# Reshaping a two-helix minibinder for a WXG100 protein

The starting design is a 69-residue minibinder whose two helices lie against a largely helical target, a WXG100 family type VII secretion target from Actinoallomurus.

Target sequence: MANVPAIDSIDANLPLISDAADYIRGVHNALVTEHDNLQQFLLKLKADWNSNASISYDDAQRNWDQAADQVYEVLRNLYVALGHVHNNYLMTDGALAKQWNG

Starting design: SKEERRRIKAAIVAGIKELLRAPLRAAEDLRAAYEGLDPEKDREFDRLLERQRKNVRKAFGALDFIEAL

A model of the two together, with the target as the first chain:
Amino acid sequence: MANVPAIDSIDANLPLISDAADYIRGVHNALVTEHDNLQQFLLKLKADWNSNASISYDDAQRNWDQAADQVYEVLRNLYVALGHVHNNYLMTDGALAKQWNG
Amino acid sequence: SKEERRRIKAAIVAGIKELLRAPLRAAEDLRAAYEGLDPEKDREFDRLLERQRKNVRKAFGALDFIEAL
Repeated sequence: MANVPAIDSIDANLPLISDAADYIRGVHNALVTEHDNLQQFLLKLKADWNSNASISYDDAQRNWDQAADQVYEVLRNLYVALGHVHNNYLMTDGALAKQWNG
Repeated sequence: SKEERRRIKAAIVAGIKELLRAPLRAAEDLRAAYEGLDPEKDREFDRLLERQRKNVRKAFGALDFIEAL
């Protein structure tokens, strides 16, 4: 495709969009996995620590879990939207933008 | 316009970056509150946090790349 590039910048960026989707998908999966690992580790620490009582850990952990869930959902939606842009490049940009934001 | 689209992309990327910082900051706060325990557990906590820091840095890089598209 290098010998007949469209002047449209999206044509030139199509392989880069696929790479970005792969990167975000990988990062999303790693963040979820390591969140689970940290959560399990903290539960073990809390059990040992709880004989000495610490209520602040419960609040901070709850806030951490809620914030993490929100960002992981946003990252998933992002790599899904980038995947759609890659697969439907010749389609209308408006429809892809709505799908990405939905 | 081109300039408006660029500003919107930058705002979206900045918003996602702020969302990414929040869970990491909360984990760092928990780490600080837990200091003074078994050194082996402290090292494991630091390892897990460093893995998450690395993942956040990768996310920032990907978001910067997407913003440049």

The binder's first helix runs past target Val74, Val71 and Trp64, and its connecting loop reaches target Leu45 and Trp49. The second helix returns along target Phe41, Leu38, Glu34 and Leu31, ending near Leu16.

All structures and outcomes here reflect how a structure prediction model sees the interface, and none is a laboratory measurement. Each trial mutates the best design so far, called the reference, and is judged against it. Mutations always refer to the binder.

## 1. What does L30A+K58M+F65M+I66F do?

Binder Leu30 rests on target Tyr57 and Ala60, and Lys58 grazes target Val27. Phe65 covers target Leu16 and Ala20, while Ile66 meets target Ile24, Leu78 and Leu82.

Result: Predicted affinity decreases sharply, and the model cannot place the binder with confidence. Alanine may leave a gap at position 30, or phenylalanine may crowd position 66, but the four effects cannot be separated.

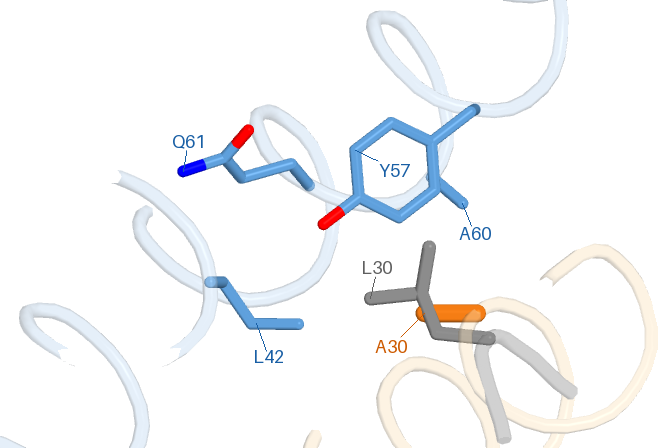
L30A beside target Leu42, Tyr57, Ala60 and Gln61, with the old side chain gray, the new one orange and target residues blue. Throughout, dashed lines are the polar contacts of just the one model drawn; some don't hold up in repeat predictions, and the text doesn't count them.

## 2. How does A14E+A68S fare?

Binder Ala14 is in the first helix and Ala68 in the second. Neither keeps a steady contact with the target.

Result: The design is more likely to bind, by the model, and becomes the reference. The new residues make no steady contact either, so the contacts do not explain the gain.

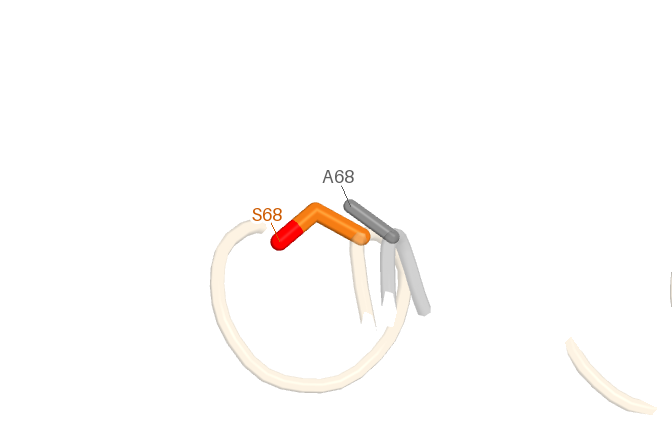
A68S, with no target residue near enough to draw.

## 3. What happens with E44K+L48V?

Binder Glu44 and Leu48 sit a turn apart on the second helix. Both touch target Phe41, and Leu48 also reaches target Leu38.

Result: The modelled interaction gets much weaker, with no dependable binding arrangement. Valine is shorter than leucine and less suited to a helix, so it may cover this hydrophobic patch poorly. The charge reversal at 44 could also contribute.

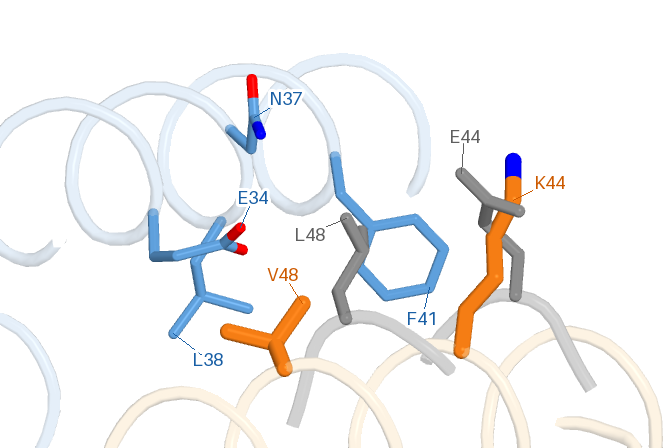
L48V and E44K near target Glu34, Asn37, Leu38 and Phe41.

## 4. What comes of A33L+F45Q+Q52W+A62K?

Binder Ala33 touches target Ile55, and Phe45 sits among target Leu38, Phe41, Leu42 and Leu45. Gln52 hydrogen-bonds to the target's Tyr72 and Leu31 backbone, while Ala62 faces target Tyr23 and Ile24.

Result: The set is predicted to destabilize the complex greatly. Binder Gln45 keeps target Phe41 and hydrogen-bonds to Tyr57, but loses the leucines. That lost hydrophobic packing is a plausible cost, even though the other new side chains reach additional target residues.

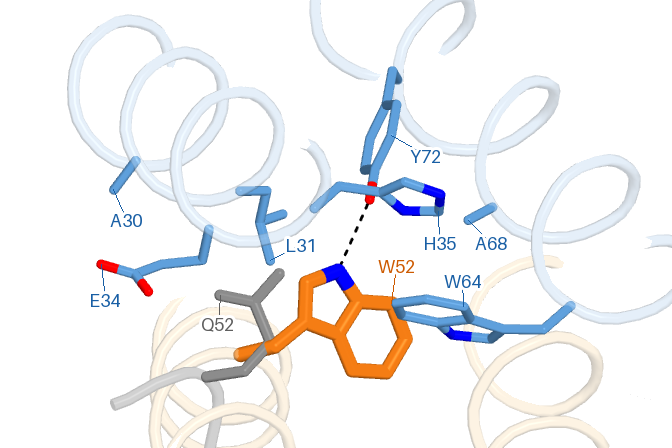
Q52W among target Leu31, Glu34, His35, Trp64 and Tyr72.

## 5. What is the effect of I16V+K41Y+R51Q+G61N?

Binder Ile16 touches target Val74, and Gly61 has no steady partner. Lys41 and Arg51 form salt bridges with target Asp48 and Glu34, respectively.

Result: By the model, this design is far less likely to bind, and its position is uncertain. Removing the positive partners of both acidic residues may be responsible, although the other mutations could share the cost.

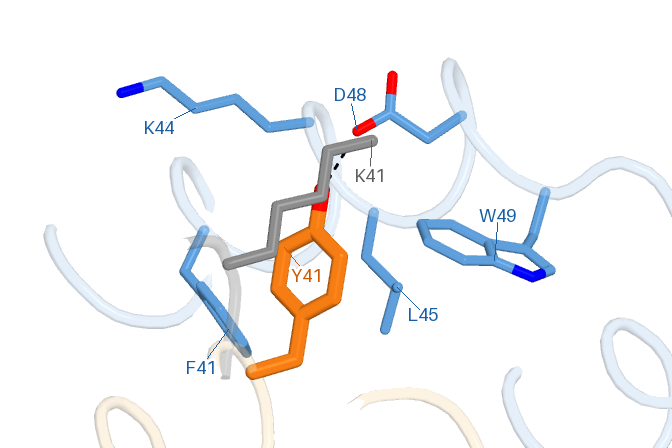
K41Y near target Phe41, Lys44, Leu45, Asp48 and Trp49.

## 6. What does L48D+N55Y change?

Binder Leu48 lies against target Leu38 and Phe41. Asn55 touches target Ala30 and Leu31, hydrogen-bonding to the Ala30 backbone.

Result: Predicted affinity decreases steeply, and no reliable complex emerges. Aspartate is the likelier cause, since pressing a charge against nonpolar side chains strips away its water without supplying a partner. Neither mutation is tested alone, however.

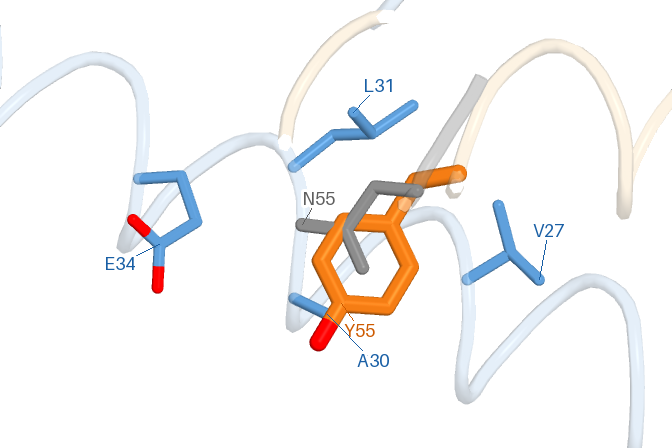
N55Y beside target Val27, Ala30, Leu31 and Glu34.

## 7. How does the complex respond to I16Y+A59F?

Binder Ile16 rests on target Val74. On the other helix, Ala59 only brushes target Val27 and Leu31.

Result: The modelled interaction gets weaker. Both new rings reach target Leu78, and Phe59 also presses on target Val27, His28 and Leu31. Elsewhere some contacts form, but binder Leu19, Pro23 and Lys41 lose others, suggesting that the added bulk shifts the binder.

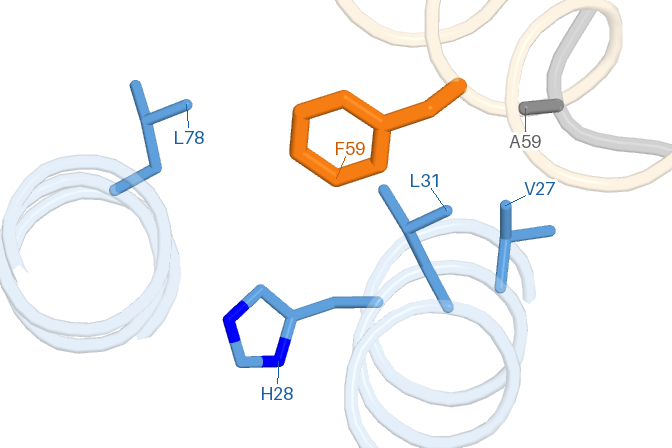
A59F with target Val27, His28, Leu31 and Leu78.

## 8. What follows from A33Q+E44D?

Binder Ala33, at the end of the first helix, touches target Ile55. Glu44 leans on target Phe41.

Result: The pair is predicted to destabilize the complex severely. Gln33 meets target Tyr57 instead, Asp44 still touches target Phe41, and binder Leu19 slips off target Val71. These modest changes do not account for so large a loss.

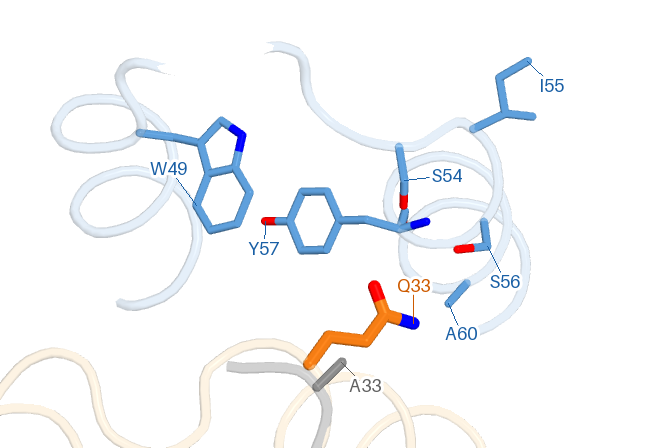
A33Q near target Trp49, Ile55, Ser56 and Tyr57.

## 9. Where does L19V+E35N lead?

Binder Leu19 contacts target Val71, while Glu35 in the loop skims target Asn52.

Result: Predicted affinity decreases. Val19 touches target Gln70 as well as Val71, but binder Ala27 loses target Trp64. Valine branches close to the backbone, which may suit this helix less well than leucine does.

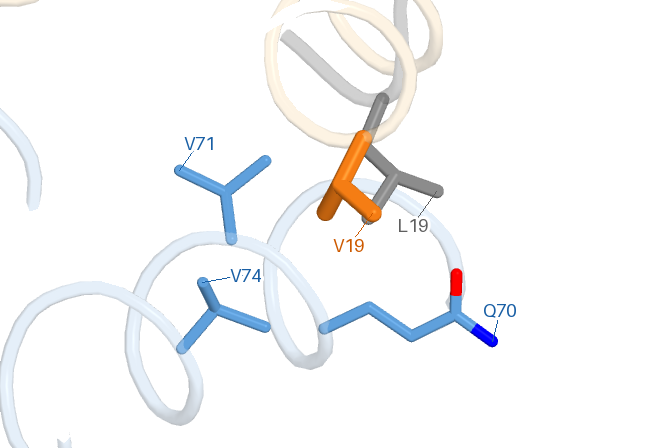
L19V facing target Gln70, Val71 and Val74.

## 10. What about L19I+L20A?

Binder Leu19 and Leu20 are neighbors on the first helix, and both touch target Val71.

Result: The modelled interaction gets far weaker. Both replacements still reach Val71, and Ile19 adds target Gln70, while distant binder Leu69 loses target Ile17. Alanine probably buries less surface, and isoleucine shares valine's branching near the backbone.

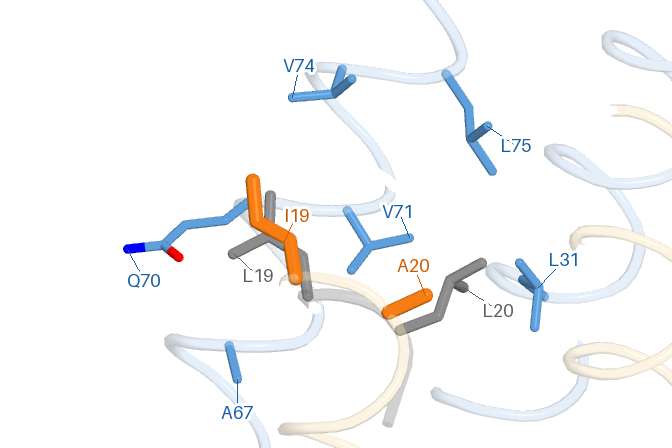
L19I and L20A near target Gln70, Val71, Val74 and Leu75.

## 11. What does P23F+Q52N+N55Y+I66M do?

Binder Pro23 touches target Trp64, Ala67 and Ala68, with a backbone hydrogen bond to Trp64. Gln52 and Asn55 hydrogen-bond to the target backbone at Leu31 and Ala30, respectively. Ile66 sits against target Ile24, Leu78 and Leu82.

Result: Predicted affinity increases, and all four mutations enter the reference. Phe23 and Met66 keep their predecessors' packing partners, Asn52 bonds to the backbone of target Glu34, and Tyr55 spans target Ala30, Leu31 and Glu34.

Replacing a mid-helix proline may steady the binder, though no mutation can be credited alone. N55Y also appears in trial 6, so its acceptance here adds to the suspicion on L48D.

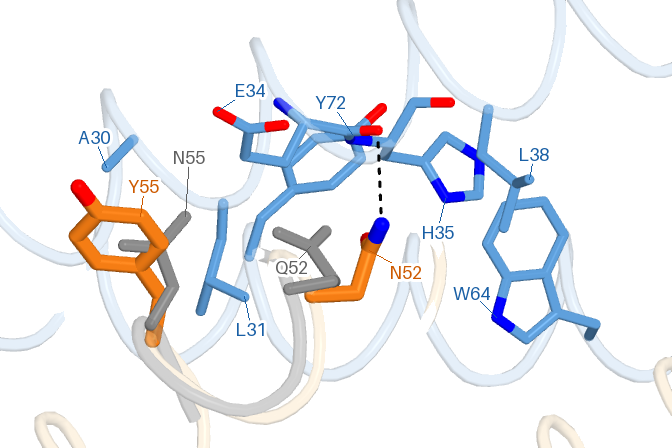
Q52N and N55Y beside target Ala30, Leu31, Glu34 and His35.

## 12. How does A22R+F45L+Y55W+A59Y fare?

Binder Ala22 lightly touches target Ala67, as Ala59 does target Val27 and Leu75. Phe45 covers target Leu38, Phe41 and Leu42, and Tyr55 lies over target Ala30, Leu31 and Glu34.

Result: The design is much less likely to bind, by the model. Arg22 gains a hydrogen bond to target Gln70 and Tyr59 packs broadly, but Leu45 retains only target Phe41 and Trp55 loses target Glu34. Echoing trials 4 and 7, reduced coverage at 45 and bulk at 59 are plausible causes.

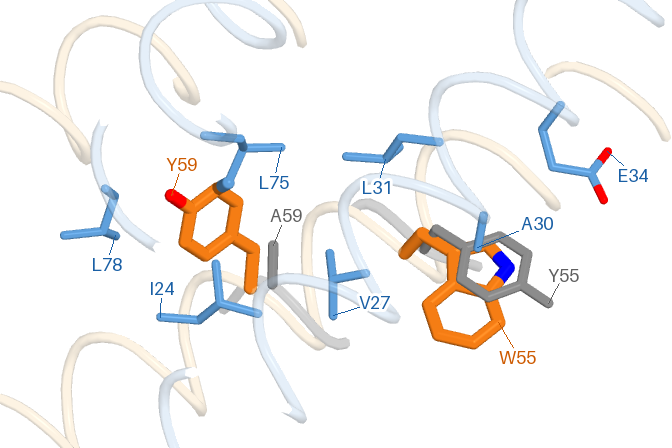
Y55W and A59Y among target Ile24, Val27, Leu31, Leu75 and Leu78.

## 13. What happens with L37Q+E44D?

In the binder's loop, Leu37 touches target Leu45 and Trp49. Glu44 again rests on target Phe41.

Result: The pair is predicted to destabilize the complex. Gln37 keeps only target Trp49, and binder Tyr34 loses target Leu42, suggesting looser packing around the loop. Asp44 keeps its contact, but aspartate is a poorer helix former than glutamate, which may matter here and in trial 8.

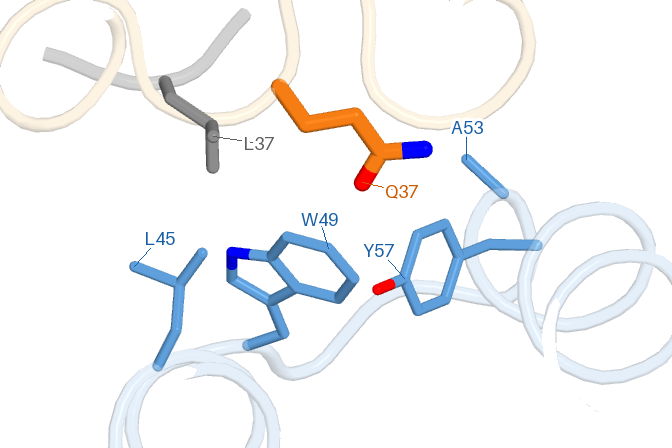
L37Q near target Leu45, Trp49, Ala53 and Tyr57.

## 14. What comes of E4R+F23I+Y34N+E44K?

Binder Glu4 has no steady contact, Phe23 covers target Trp64, Ala67 and Ala68, and Glu44 meets target Phe41. Tyr34 nestles among target Leu42, Leu45, Trp49 and Tyr57 and hydrogen-bonds to target Gln61.

Result: Predicted affinity decreases greatly, leaving no trustworthy placement. Losing two aromatic rings probably removes substantial packing. E44K, also present in trial 3, may add to the damage.

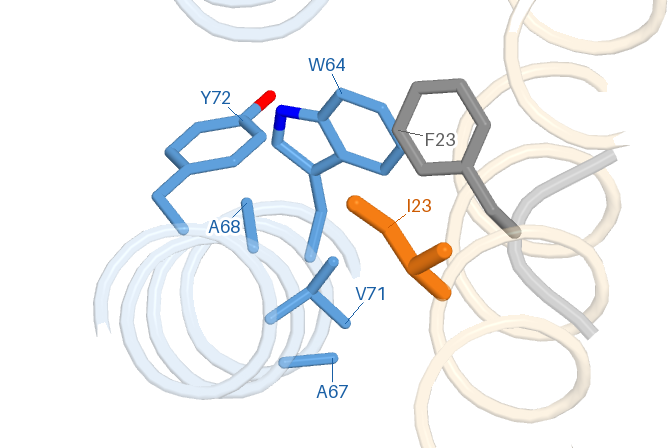
F23I beside target Trp64, Ala67, Ala68, Val71 and Tyr72.

## 15. What is the effect of L20F+A22L+R51D+K58L?

Binder Leu20 touches target Val71, and Arg51 forms a salt bridge with target Glu34. Ala22 grazes target Ala67, and Lys58 skims target Tyr23 and Val27.

Result: The modelled interaction gets weaker. Asp51 puts a negative charge beside target Glu34, probably turning attraction into repulsion. The three new hydrophobic side chains find no additional partners to compensate.

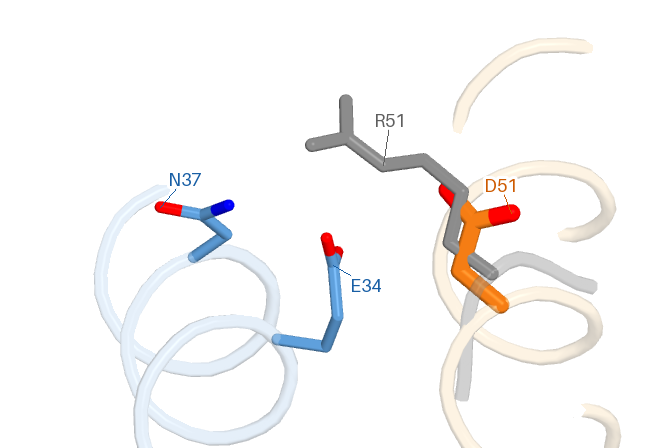
R51D next to target Glu34 and Asn37.

## 16. What does E4R+R5T+F23K+N52T change?

Binder Glu4 and Arg5 make no lasting target contact. Phe23 sits on target Trp64, Ala67 and Ala68, and Asn52 bonds to the backbone of target Glu34.

Result: Predicted affinity is essentially unchanged, and the reference stays. Lys23 hydrogen-bonds to target His35 and lies against target Ala68 and Tyr72, while Thr52 makes only glancing contact. The new interactions may offset those lost.

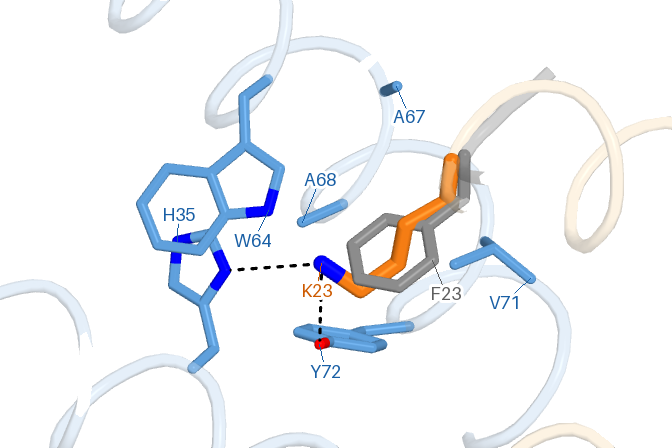
F23K among target His35, Trp64, Ala68 and Tyr72.

## 17. How does the complex respond to F23Y+N52I?

Binder Phe23 lies on target Trp64, Ala67 and Ala68, and tyrosine adds a hydroxyl to its ring. Asn52, bonded to the backbone of target Glu34, becomes nonpolar.

Result: The pair is predicted to stabilize the complex and joins the reference. Binder Tyr23 keeps the ring's contacts, adds target Val71 and hydrogen-bonds to target His35. Ile52 rests against target Glu34 and Leu38. Tyrosine seems to combine phenylalanine's packing with lysine's hydrogen bond, although Ile52 may supply some or all of the gain.

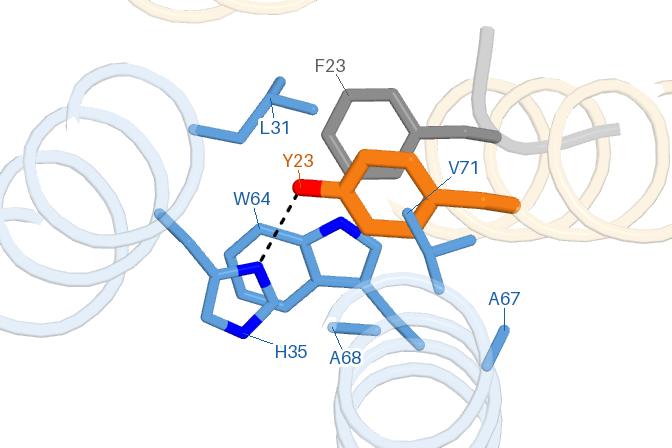
F23Y with target His35, Trp64, Ala67, Ala68 and Val71.

## 18. What follows from V56D+L69W?

Binder Val56 just brushes target Leu31, and the terminal Leu69 touches target Leu16.

Result: By the model, the design is less likely to bind. Trp69 moves onto target Ile17, Ala20 and Leu82, while binder Tyr23 loses target His35 and Ile52 loses target Glu34. Either the larger ring or the new charge near target Leu31 may disturb the fit.

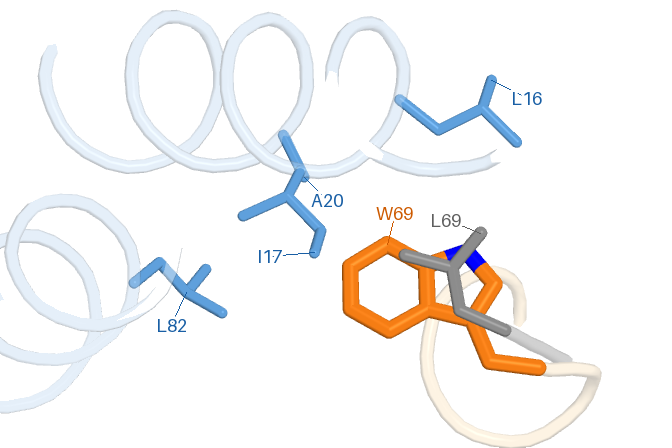
L69W near target Leu16, Ile17, Ala20 and Leu82.

## The best design and what the target wants

The best design comes from trial 17 and carries A14E+P23Y+Q52I+N55Y+I66M+A68S relative to the start. Its predicted affinity is much higher than the starting design's, and the model is confident in its interface.

Final sequence: SKEERRRIKAAIVEGIKELLRAYLRAAEDLRAAYEGLDPEKDREFDRLLERIRKYVRKAFGALDFMESL

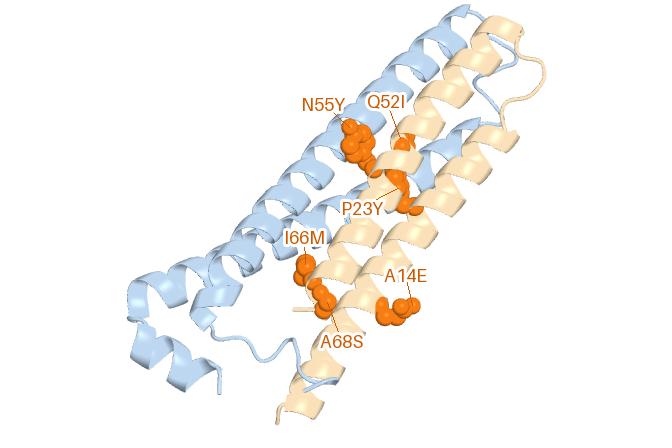
The final complex, with the target pale blue, the binder pale orange and side chains that differ from the start as orange spheres.

The predictions favor a long hydrophobic face with a few well-placed polar groups. Because every trial combines mutations, preferences at single positions remain inferences.

On the binder's first helix, they favor tyrosine at 23, where it can both pack against target Trp64 and bond to target His35. Ile16, Leu19 and Leu20 cover the stretch around target Val71 and Val74. Near the turn, binder Leu30, Tyr34 and Leu37 supply large hydrophobic surfaces for target Leu42, Leu45 and Trp49.

On the second helix, they favor Phe45 and Leu48 over target Leu38 and Phe41. Target Glu34 suits a positive partner in binder Arg51, with Ile52 and Tyr55 packed alongside. A small Ala62 and nonpolar Phe65, Met66 and Leu69 complete the binder's face.

The predictions argue against smaller or polar residues at binder positions 45 and 48, acids at 51 or 56, large rings at 59, and valine or isoleucine at 19. Every design that replaces Glu44 also loses ground. Extra contacts alone are a poor guide, since several bulkier variants reach new target residues and still have lower predicted affinity.